# Substitutions at the interface of a nanobody and a DUF1572 protein

The starting design was a 116-residue nanobody (VHH), modelled against a largely helical face of a DUF1572 domain-containing protein.

Target sequence: MSNSTNFHADFIRNIRSKLEELKSDTKKAIMQMEEESICWSPNEQSNSVDVLVKHMSGNLISRWTDFLTTDGEKKDRDRDSEFESTIESREELLKVWENGCDAFFKAIDSIEEKHLLQTIYIRNKPHTVLEAIIRSITHISIHVGQVIYIAKQVTPEDKWTTLSIPKRKDKK

Starting nanobody: EVQLVESGGGLVQPGRSLTLSCAASGFTVSEFLMGWYRQAPGKQRELVAAIYGGESAYADSVKGRFTISRDNAKNSIYLQMNSLRPEDTALYYCAAIDLDAGSTYWGQGTQVTVSS

Predicted structure:
Amino acid sequence: MSNSTNFHADFIRNIRSKLEELKSDTKKAIMQMEEESICWSPNEQSNSVDVLVKHMSGNLISRWTDFLTTDGEKKDRDRDSEFESTIESREELLKVWENGCDAFFKAIDSIEEKHLLQTIYIRNKPHTVLEAIIRSITHISIHVGQVIYIAKQVTPEDKWTTLSIPKRKDKK
Amino acid sequence: EVQLVESGGGLVQPGRSLTLSCAASGFTVSEFLMGWYRQAPGKQRELVAAIYGGESAYADSVKGRFTISRDNAKNSIYLQMNSLRPEDTALYYCAAIDLDAGSTYWGQGTQVTVSS
Repeated sequence: MSNSTNFHADFIRNIRSKLEELKSDTKKAIMQMEEESICWSPNEQSNSVDVLVKHMSGNLISRWTDFLTTDGEKKDRDRDSEFESTIESREELLKVWENGCDAFFKAIDSIEEKHLLQTIYIRNKPHTVLEAIIRSITHISIHVGQVIYIAKQVTPEDKWTTLSIPKRKDKK
Repeated sequence: EVQLVESGGGLVQPGRSLTLSCAASGFTVSEFLMGWYRQAPGKQRELVAAIYGGESAYADSVKGRFTISRDNAKNSIYLQMNSLRPEDTALYYCAAIDLDAGSTYWGQGTQVTVSS
């Protein structure tokens, strides 16, 4: 793809890059945890990593499947089940994460310039496609931050590897 | 502290032009997705123009009539509104979206009324 200078191309490139980073960081955090810690939570009011991933994935699939023609809150979404800790397998959890991210990537890759300021609906409230993308990135960023925090807390300090692309002083 | 201050609204006749300004402080406008929204009485707020990375996008209802621009030296954005119509009557808001942090900041709005 040649380097485009239009608004749509710049925006989509930026969003795609952010989603790639969030997808990668979540996977890296899950891979560094002990498998037994995937269902752990700090207290009864806090979500475990498996709950956070289920919620993010369910949200993304609901928002981005057929997003131009259907409401962003699908009737067949079982949102309550997302908040039950049920996934003990790292491999299964990573597959759930991949499926959610794939729904968002597929939508982003299908968006043309004419769609970006088009109105779509989430629970019958209007958003432009641009606004809905930002809303999803924001939501995912918050929960990825929670996943990383939990993963760091339950992983011994000497076994944790920084998730970011190398900082100047952390490059090894 | 992030602040956005809109100005330039007023009462104008149909077919005339108006320029809105939004002065920003607490952040650099070239680093954010900047936008103009409008809200007419009894209607939902709608995004009419946006600028990011030196490029602009417009809602179909204003394309060819409105132009968003950015002046990095003044840390400001503008909306040049030409060929104004009564349906352009609305409260116009400047918005700044930090794509890295996911934060959206709003100005207080400036009223544009297009009437004979």

Every structure here, and every verdict on whether binding rose, fell or held, came from computation rather than measurement. Residues are numbered sequentially along each chain, not by an antibody scheme.

The nanobody gathered around target F7, which touched L33 from the first binding loop (CDR1) and A50, Y52, E55 and A57 from CDR2. In CDR3, I97 and L99 lay against target I134, and D100 formed a salt bridge with target K18. The framework also took part: Y37 hydrogen-bonded to target E131, Q44 met target P126, and L47 covered target L117 and L130.

## Step 1: G102->Y

G102 in CDR3, which only grazed target T138, became tyrosine. The variant was predicted to bind more weakly than the starting design and was dropped. It could not be placed reliably on the target; perhaps the loop needed glycine's flexibility or lacked room for a ring.

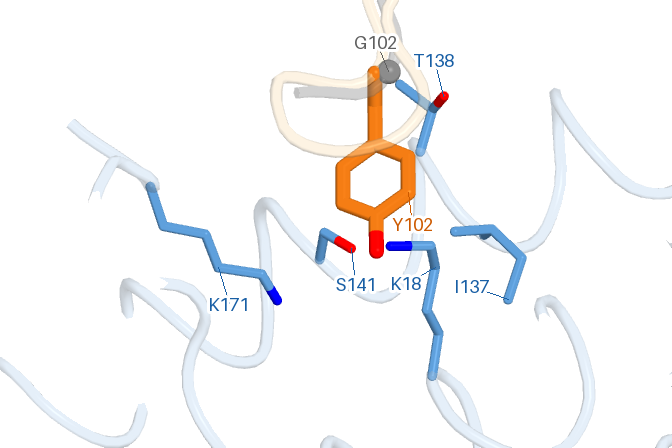
G102->Y near target K18, I137 and T138, with the old side chain gray, the new one orange and target residues blue. The close-ups each come from a single predicted structure, whose polar contacts are dashed; the description keeps to bonds found in a majority of the models.

## Step 2: F32->Y

This substitution added a hydroxyl to F32, a CDR1 residue with no consistent target contact. Predicted binding was essentially unchanged, and phenylalanine stayed. The tyrosine found no lasting partner either, which probably explains the indifference.

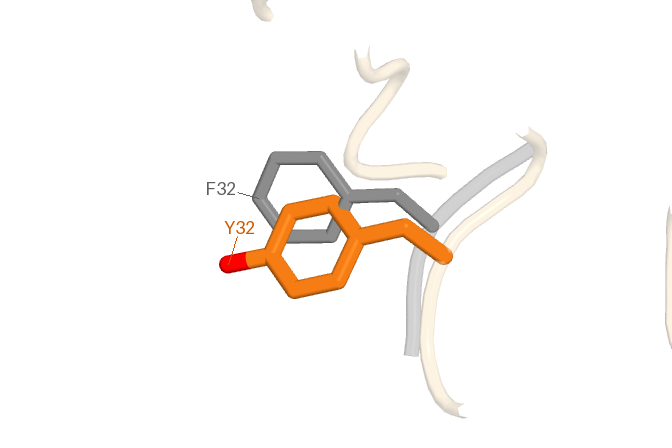
F32->Y, with no target residue near enough to draw.

## Step 3: Y52->F/S56->R/G102->A

Binder Y52 lay against target F7, D10, F11 and N14 and hydrogen-bonded to N14, while S56 and G102 brushed target F7 and T138, respectively. Replacing all three gave a poorer predicted binder, which was discarded. No dependable pose emerged. Phenylalanine lacks tyrosine's hydrogen-bonding hydroxyl, a plausible cost, but either companion could have been responsible.

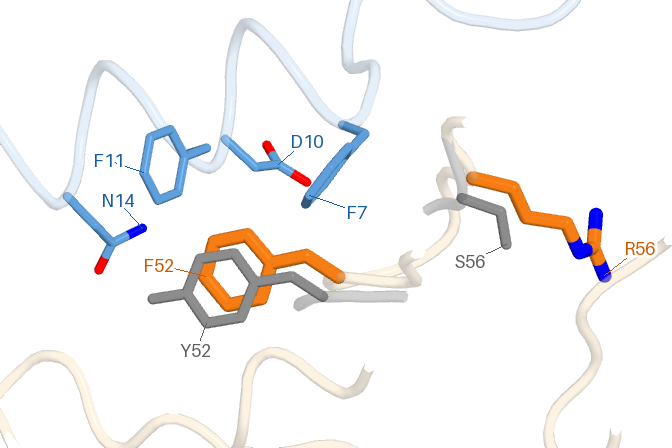
Y52->F and S56->R beside target F7, D10, F11 and N14.

## Step 4: A59->Y/L99->N

Binder A59 skimmed target L117, and L99 rested on target F11 and I134. The double substitution scored far below the starting design and was not kept. Its placement was uncertain, but a polar amide would be expected to suit those hydrophobic partners poorly. The added bulk at 59 may also have mattered.

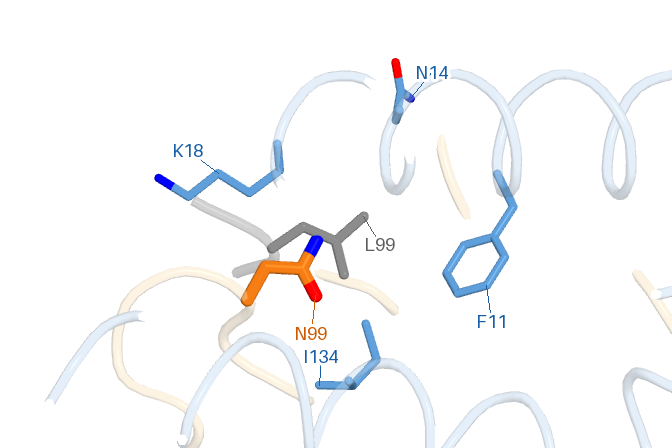
L99->N among target F11, N14, K18 and I134.

## Step 5: E31->T/E55->Y/A101->T

Of these binder residues, only E55 touched the target consistently, at T5, N6 and F7. The combination was expected to reduce affinity, so the starting design remained the best design so far. With three changes and no trustworthy pose, the loss could not be traced to any one.

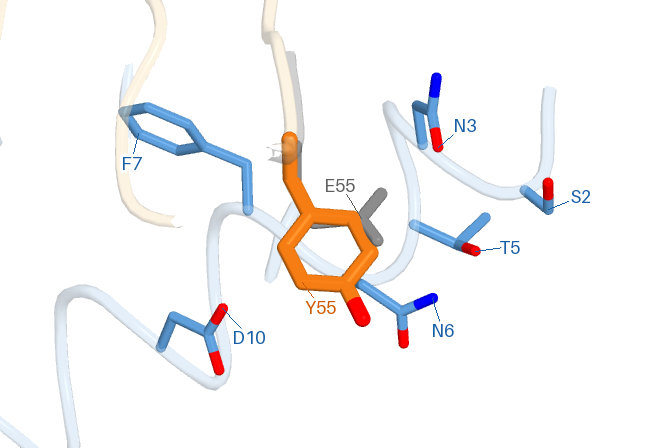
E55->Y near target T5, N6, F7 and D10.

## Step 6: S56->W/A57->M

Two small CDR2 residues were enlarged: S56, at the edge of target F7, and A57, directly against it. The variant scored below the starting design and was set aside. Its binding geometry was unresolved, leaving crowding near F7 as only a possible explanation.

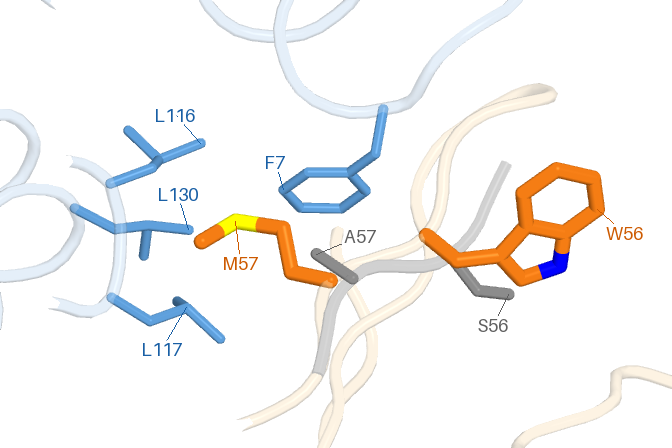
A57->M and S56->W laid onto the earlier design's pose, with target F7, L116, L117 and L130.

## Step 7: G53->N/E55->Y/A57->L

Binder G53 hardly reached target D10, E55 lay along target T5, N6 and F7, and A57 touched only F7. The triple variant was predicted to bind more tightly and became the best design so far.

N53 now hydrogen-bonded to target D10. Y55 spread over target S4 through F7 and D10, with a hydrogen bond to the S4 backbone, and L57 bridged target F7, L116 and L117. Broader hydrophobic contact, new hydrogen bonds and removal of a negative charge near D10 could all have helped. E55->Y had also appeared in step 5, a reminder that a group's outcome is no verdict on each member.

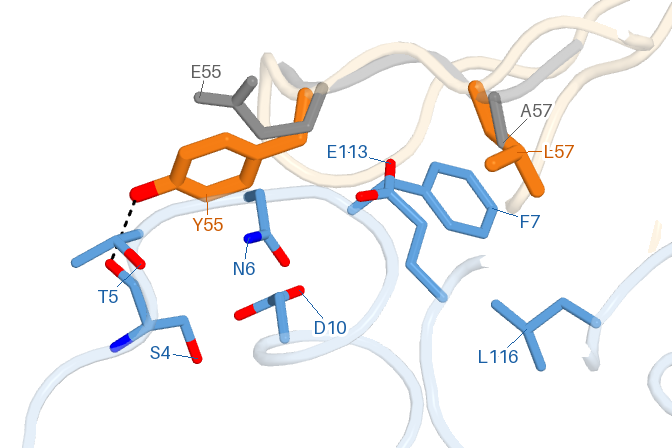
E55->Y and A57->L with target S4, F7, D10 and L116.

## Step 8: Y52->W/L57->I

In the new design, Y52 touched target F7, D10, F11 and N14, and L57 touched target F7, L116 and L117. Together the substitutions were expected to enhance affinity, and both were carried forward.

W52 contacted only target F7 and D10 but hydrogen-bonded to the latter, as an indole NH can. I57 kept leucine's partners. A closer fit may have outweighed the narrower reach, though neither substitution was tested alone.

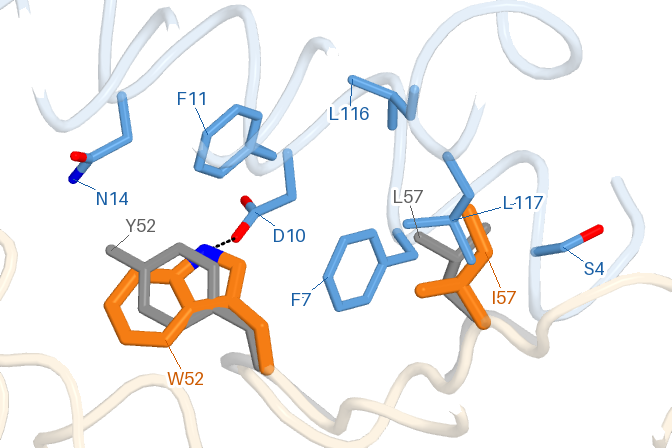
L57->I and Y52->W around target F7, D10, L116 and L117.

## Step 9: Y55->F

Binder Y55, lying in this comparison against target N3, N6, F7 and D10, lost its hydroxyl. The variant scored about level with the best design so far, so tyrosine was retained. F55 covered target T5, N6, F7 and D10, suggesting that the ring mattered more than the hydroxyl.

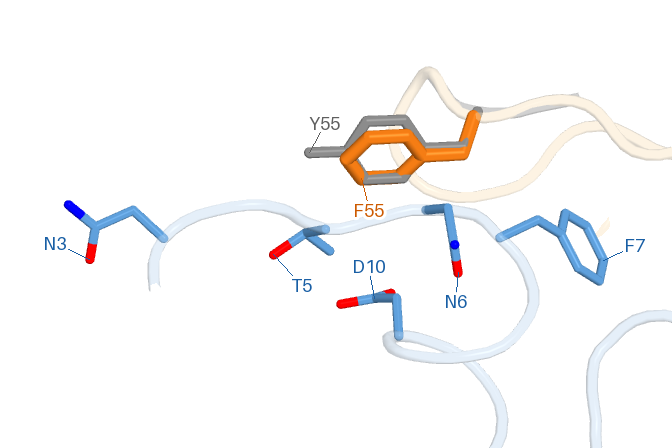
Y55->F alongside target N3, T5, N6, F7 and D10.

## Step 10: L99->M

Binder L99, against target F11 and I134, was exchanged for unbranched, flexible methionine. This was predicted to boost binding, and the variant became the best design so far.

M99 kept only target F11, but contacts changed elsewhere. Binder L33 reached target L130, Q44 touched and hydrogen-bonded to target Y121, and W52 lost its hold on target D10. The benefit may have come from a small resettling of the interface, since the local contacts did not explain it.

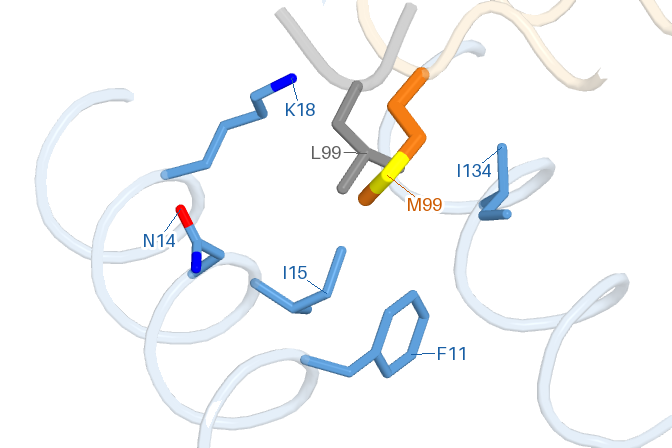
L99->M amid target F11, I15, K18 and I134.

## Step 11: W52->Y/Y55->D/I97->Y

Binder W52 sat on target F7, and I97 on target I134. Y55 covered target T5, N6, F7 and D10 and bonded to the S4 backbone. The variant was a far poorer predicted binder and was rejected.

D55 placed a negative charge near target D10, and the hydrogen bonds from N53 to target D10 and from Q44 to target Y121 disappeared. Y52 reached target F11 and N14, Y97 still met I134, and CDR3 gained contacts with target I15 and T138. Repulsion and loss of the ring at 55 were plausible causes, though not isolated.

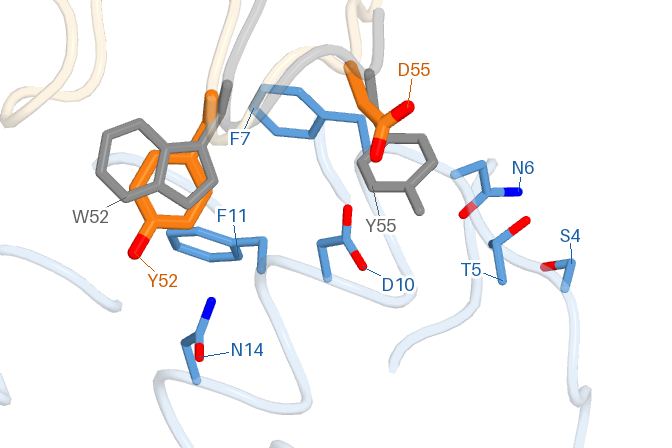
Y55->D and W52->Y facing target N6, F7, D10 and N14.

## Step 12: Y55->N/I57->K

Binder Y55 lay along the target's N-terminal stretch, while I57 nestled among target F7, E113, L116 and L117. These replacements were predicted to diminish binding sharply and were abandoned. No reliable pose was found. Losing the ring and putting a charge into a mostly hydrophobic patch could each have hurt, even with E113 nearby.

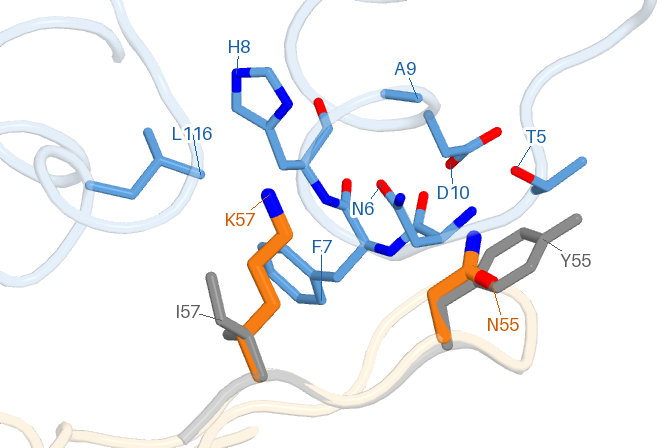
I57->K and Y55->N laid onto the earlier design's pose, near target N6, F7, D10 and L116.

## Step 13: I51->F/W52->S/Y58->L

Binder W52 leaned on target F7, whereas I51 and Y58 made only glancing contact with target F7 and L117, respectively. The variant scored far below the best design so far, which stood. Its position was uncertain. Serine may have left F7 exposed, or the other substitutions may have disturbed the shape of CDR2.

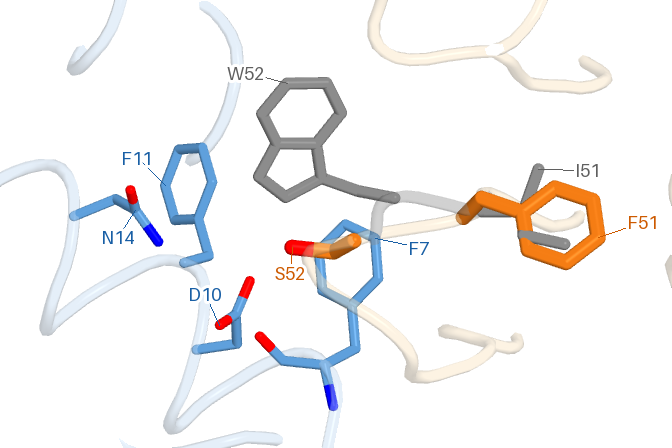
W52->S and I51->F laid onto the earlier design's pose, with target F7, D10, F11 and N14.

## Step 14: N53->Y/Y55->E

Binder N53 and Y55 supplied hydrogen bonds to target D10 and the S4 backbone, respectively. With both replaced, the design was predicted to bind much more weakly and was dropped.

The pose shifted. Y53 had no stable partner, E55 touched only target N6 and F7, and binder L33 and Q44 let go of target L130 and Y121. As in step 11, an acid at 55 accompanied a lost bond to D10, so the two effects could not be separated.

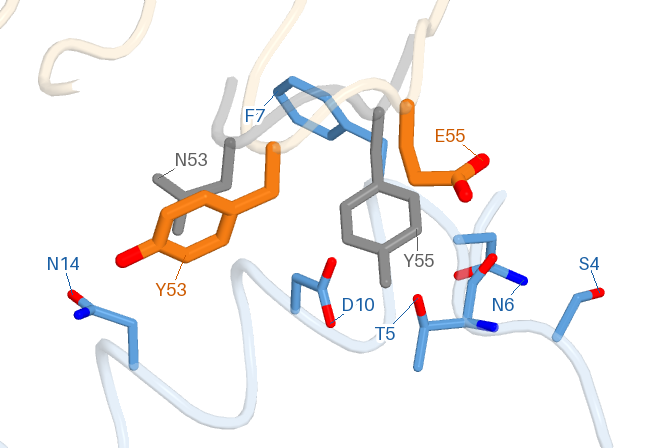
Y55->E and N53->Y beside target S4, N6, F7 and D10.

## Step 15: I57->W

Binder I57, surrounded by target F7, E113, L116 and L117, became tryptophan. This alone was expected to reduce affinity greatly, so isoleucine stayed. There was no convincing pose to inspect, but a site that accommodated leucine and isoleucine was probably too tight for an indole.

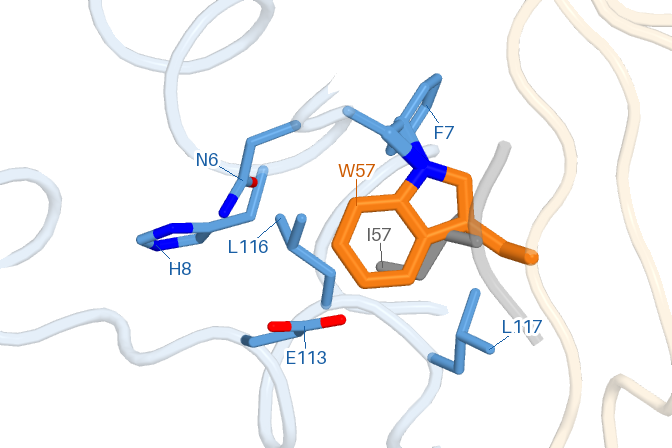
I57->W with target F7, E113, L116 and L117.

## Step 16: A101->S

A101 in CDR3, in marginal contact with target T138, gained a hydroxyl. Predicted affinity held roughly steady, and the substitution was not adopted. Serine remained just as peripheral, apparently adding little.

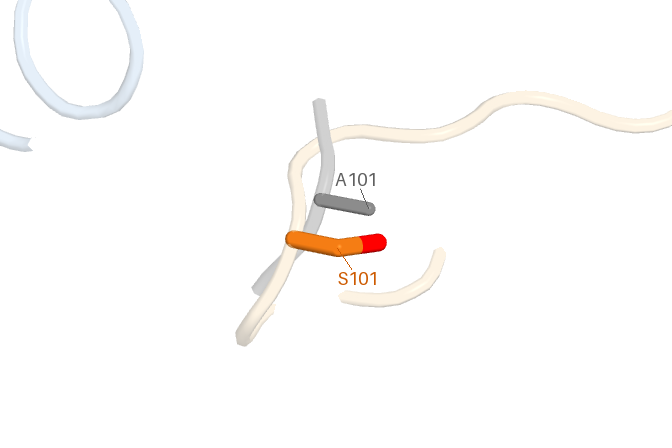
A101->S, with no target residue close enough to show.

## Step 17: I97->R

Arginine replaced binder I97, which rested against target I134. The result was a much poorer predicted binder and was discarded. Although no pose could be trusted, a long, charged side chain likely suited this hydrophobic contact badly, because burying a charge costs its interactions with water.

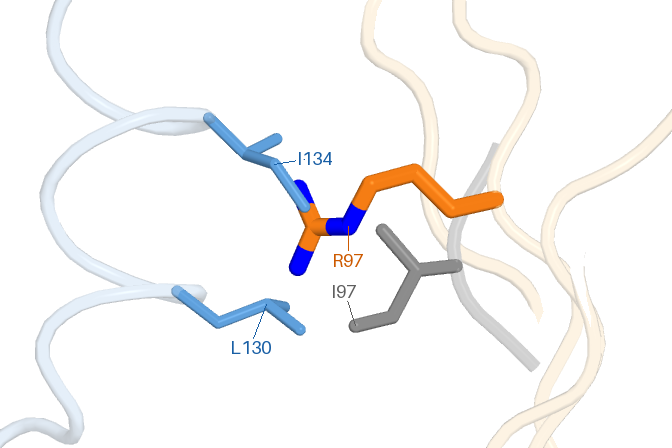
I97->R next to target L130 and I134.

## Step 18: W52->R/N53->R/Y55->G

Binder W52 and Y55 both contacted target F7, and N53 bonded to target D10. Changing all three was predicted to diminish binding severely, and none was kept. The complex had no well-defined arrangement. Any attraction between the arginines and D10 presumably failed to make up for losing both aromatic side chains.

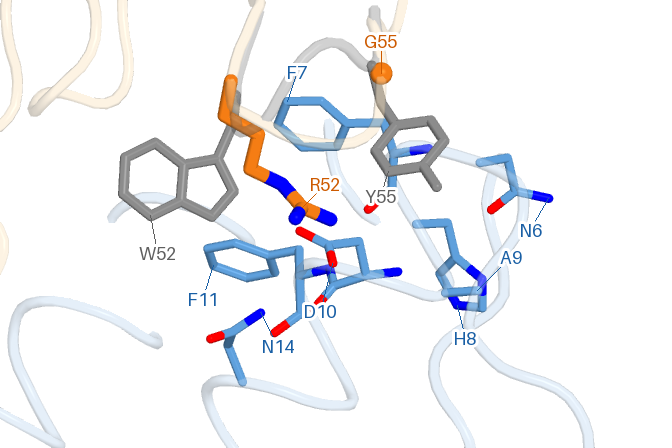
Y55->G and W52->R laid onto the earlier design's pose, near target F7, D10, F11 and N14.

## The resulting design

The best design overall came from step 10 and carried Y52->W/G53->N/E55->Y/A57->I/L99->M. It was predicted to bind far more tightly than the starting design, with moderate confidence in the modelled interface.

Final nanobody: EVQLVESGGGLVQPGRSLTLSCAASGFTVSEFLMGWYRQAPGKQRELVAAIWNGYSIYADSVKGRFTISRDNAKNSIYLQMNSLRPEDTALYYCAAIDMDAGSTYWGQGTQVTVSS

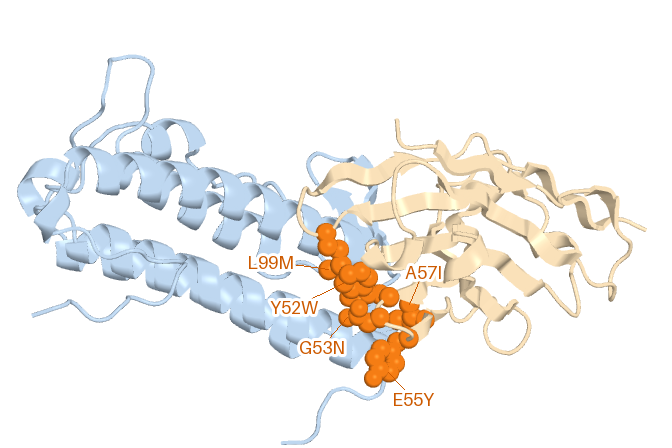
The final complex, with the target pale blue, the binder pale orange and side chains that differ from the start as orange spheres.

## What this target wants from a binder

The predictions favored enclosing target F7 with binder L33, A50, W52, Y55 and I57. The preferred CDR2 combined aromatic rings at 52 and 55, a hydrogen-bond donor for target D10 at 53, and a medium aliphatic side chain at 57 reaching target L116 and L117. Tyrosine and phenylalanine served about equally at 55, while most other preferences rested on grouped substitutions.

In CDR3, the predictions favored isoleucine at 97 against target I134 and methionine at 99 against target F11. Binder Y37, Q44 and D100 made polar links to target E131, Y121 and K18, respectively, though their importance went untested.

The predictions argued against tryptophan at 57, arginine at 97 and tyrosine at 102, each tried alone. Less directly, they disfavored acids at 55, lysine at 57, asparagine at 99 and removal of the rings around target F7.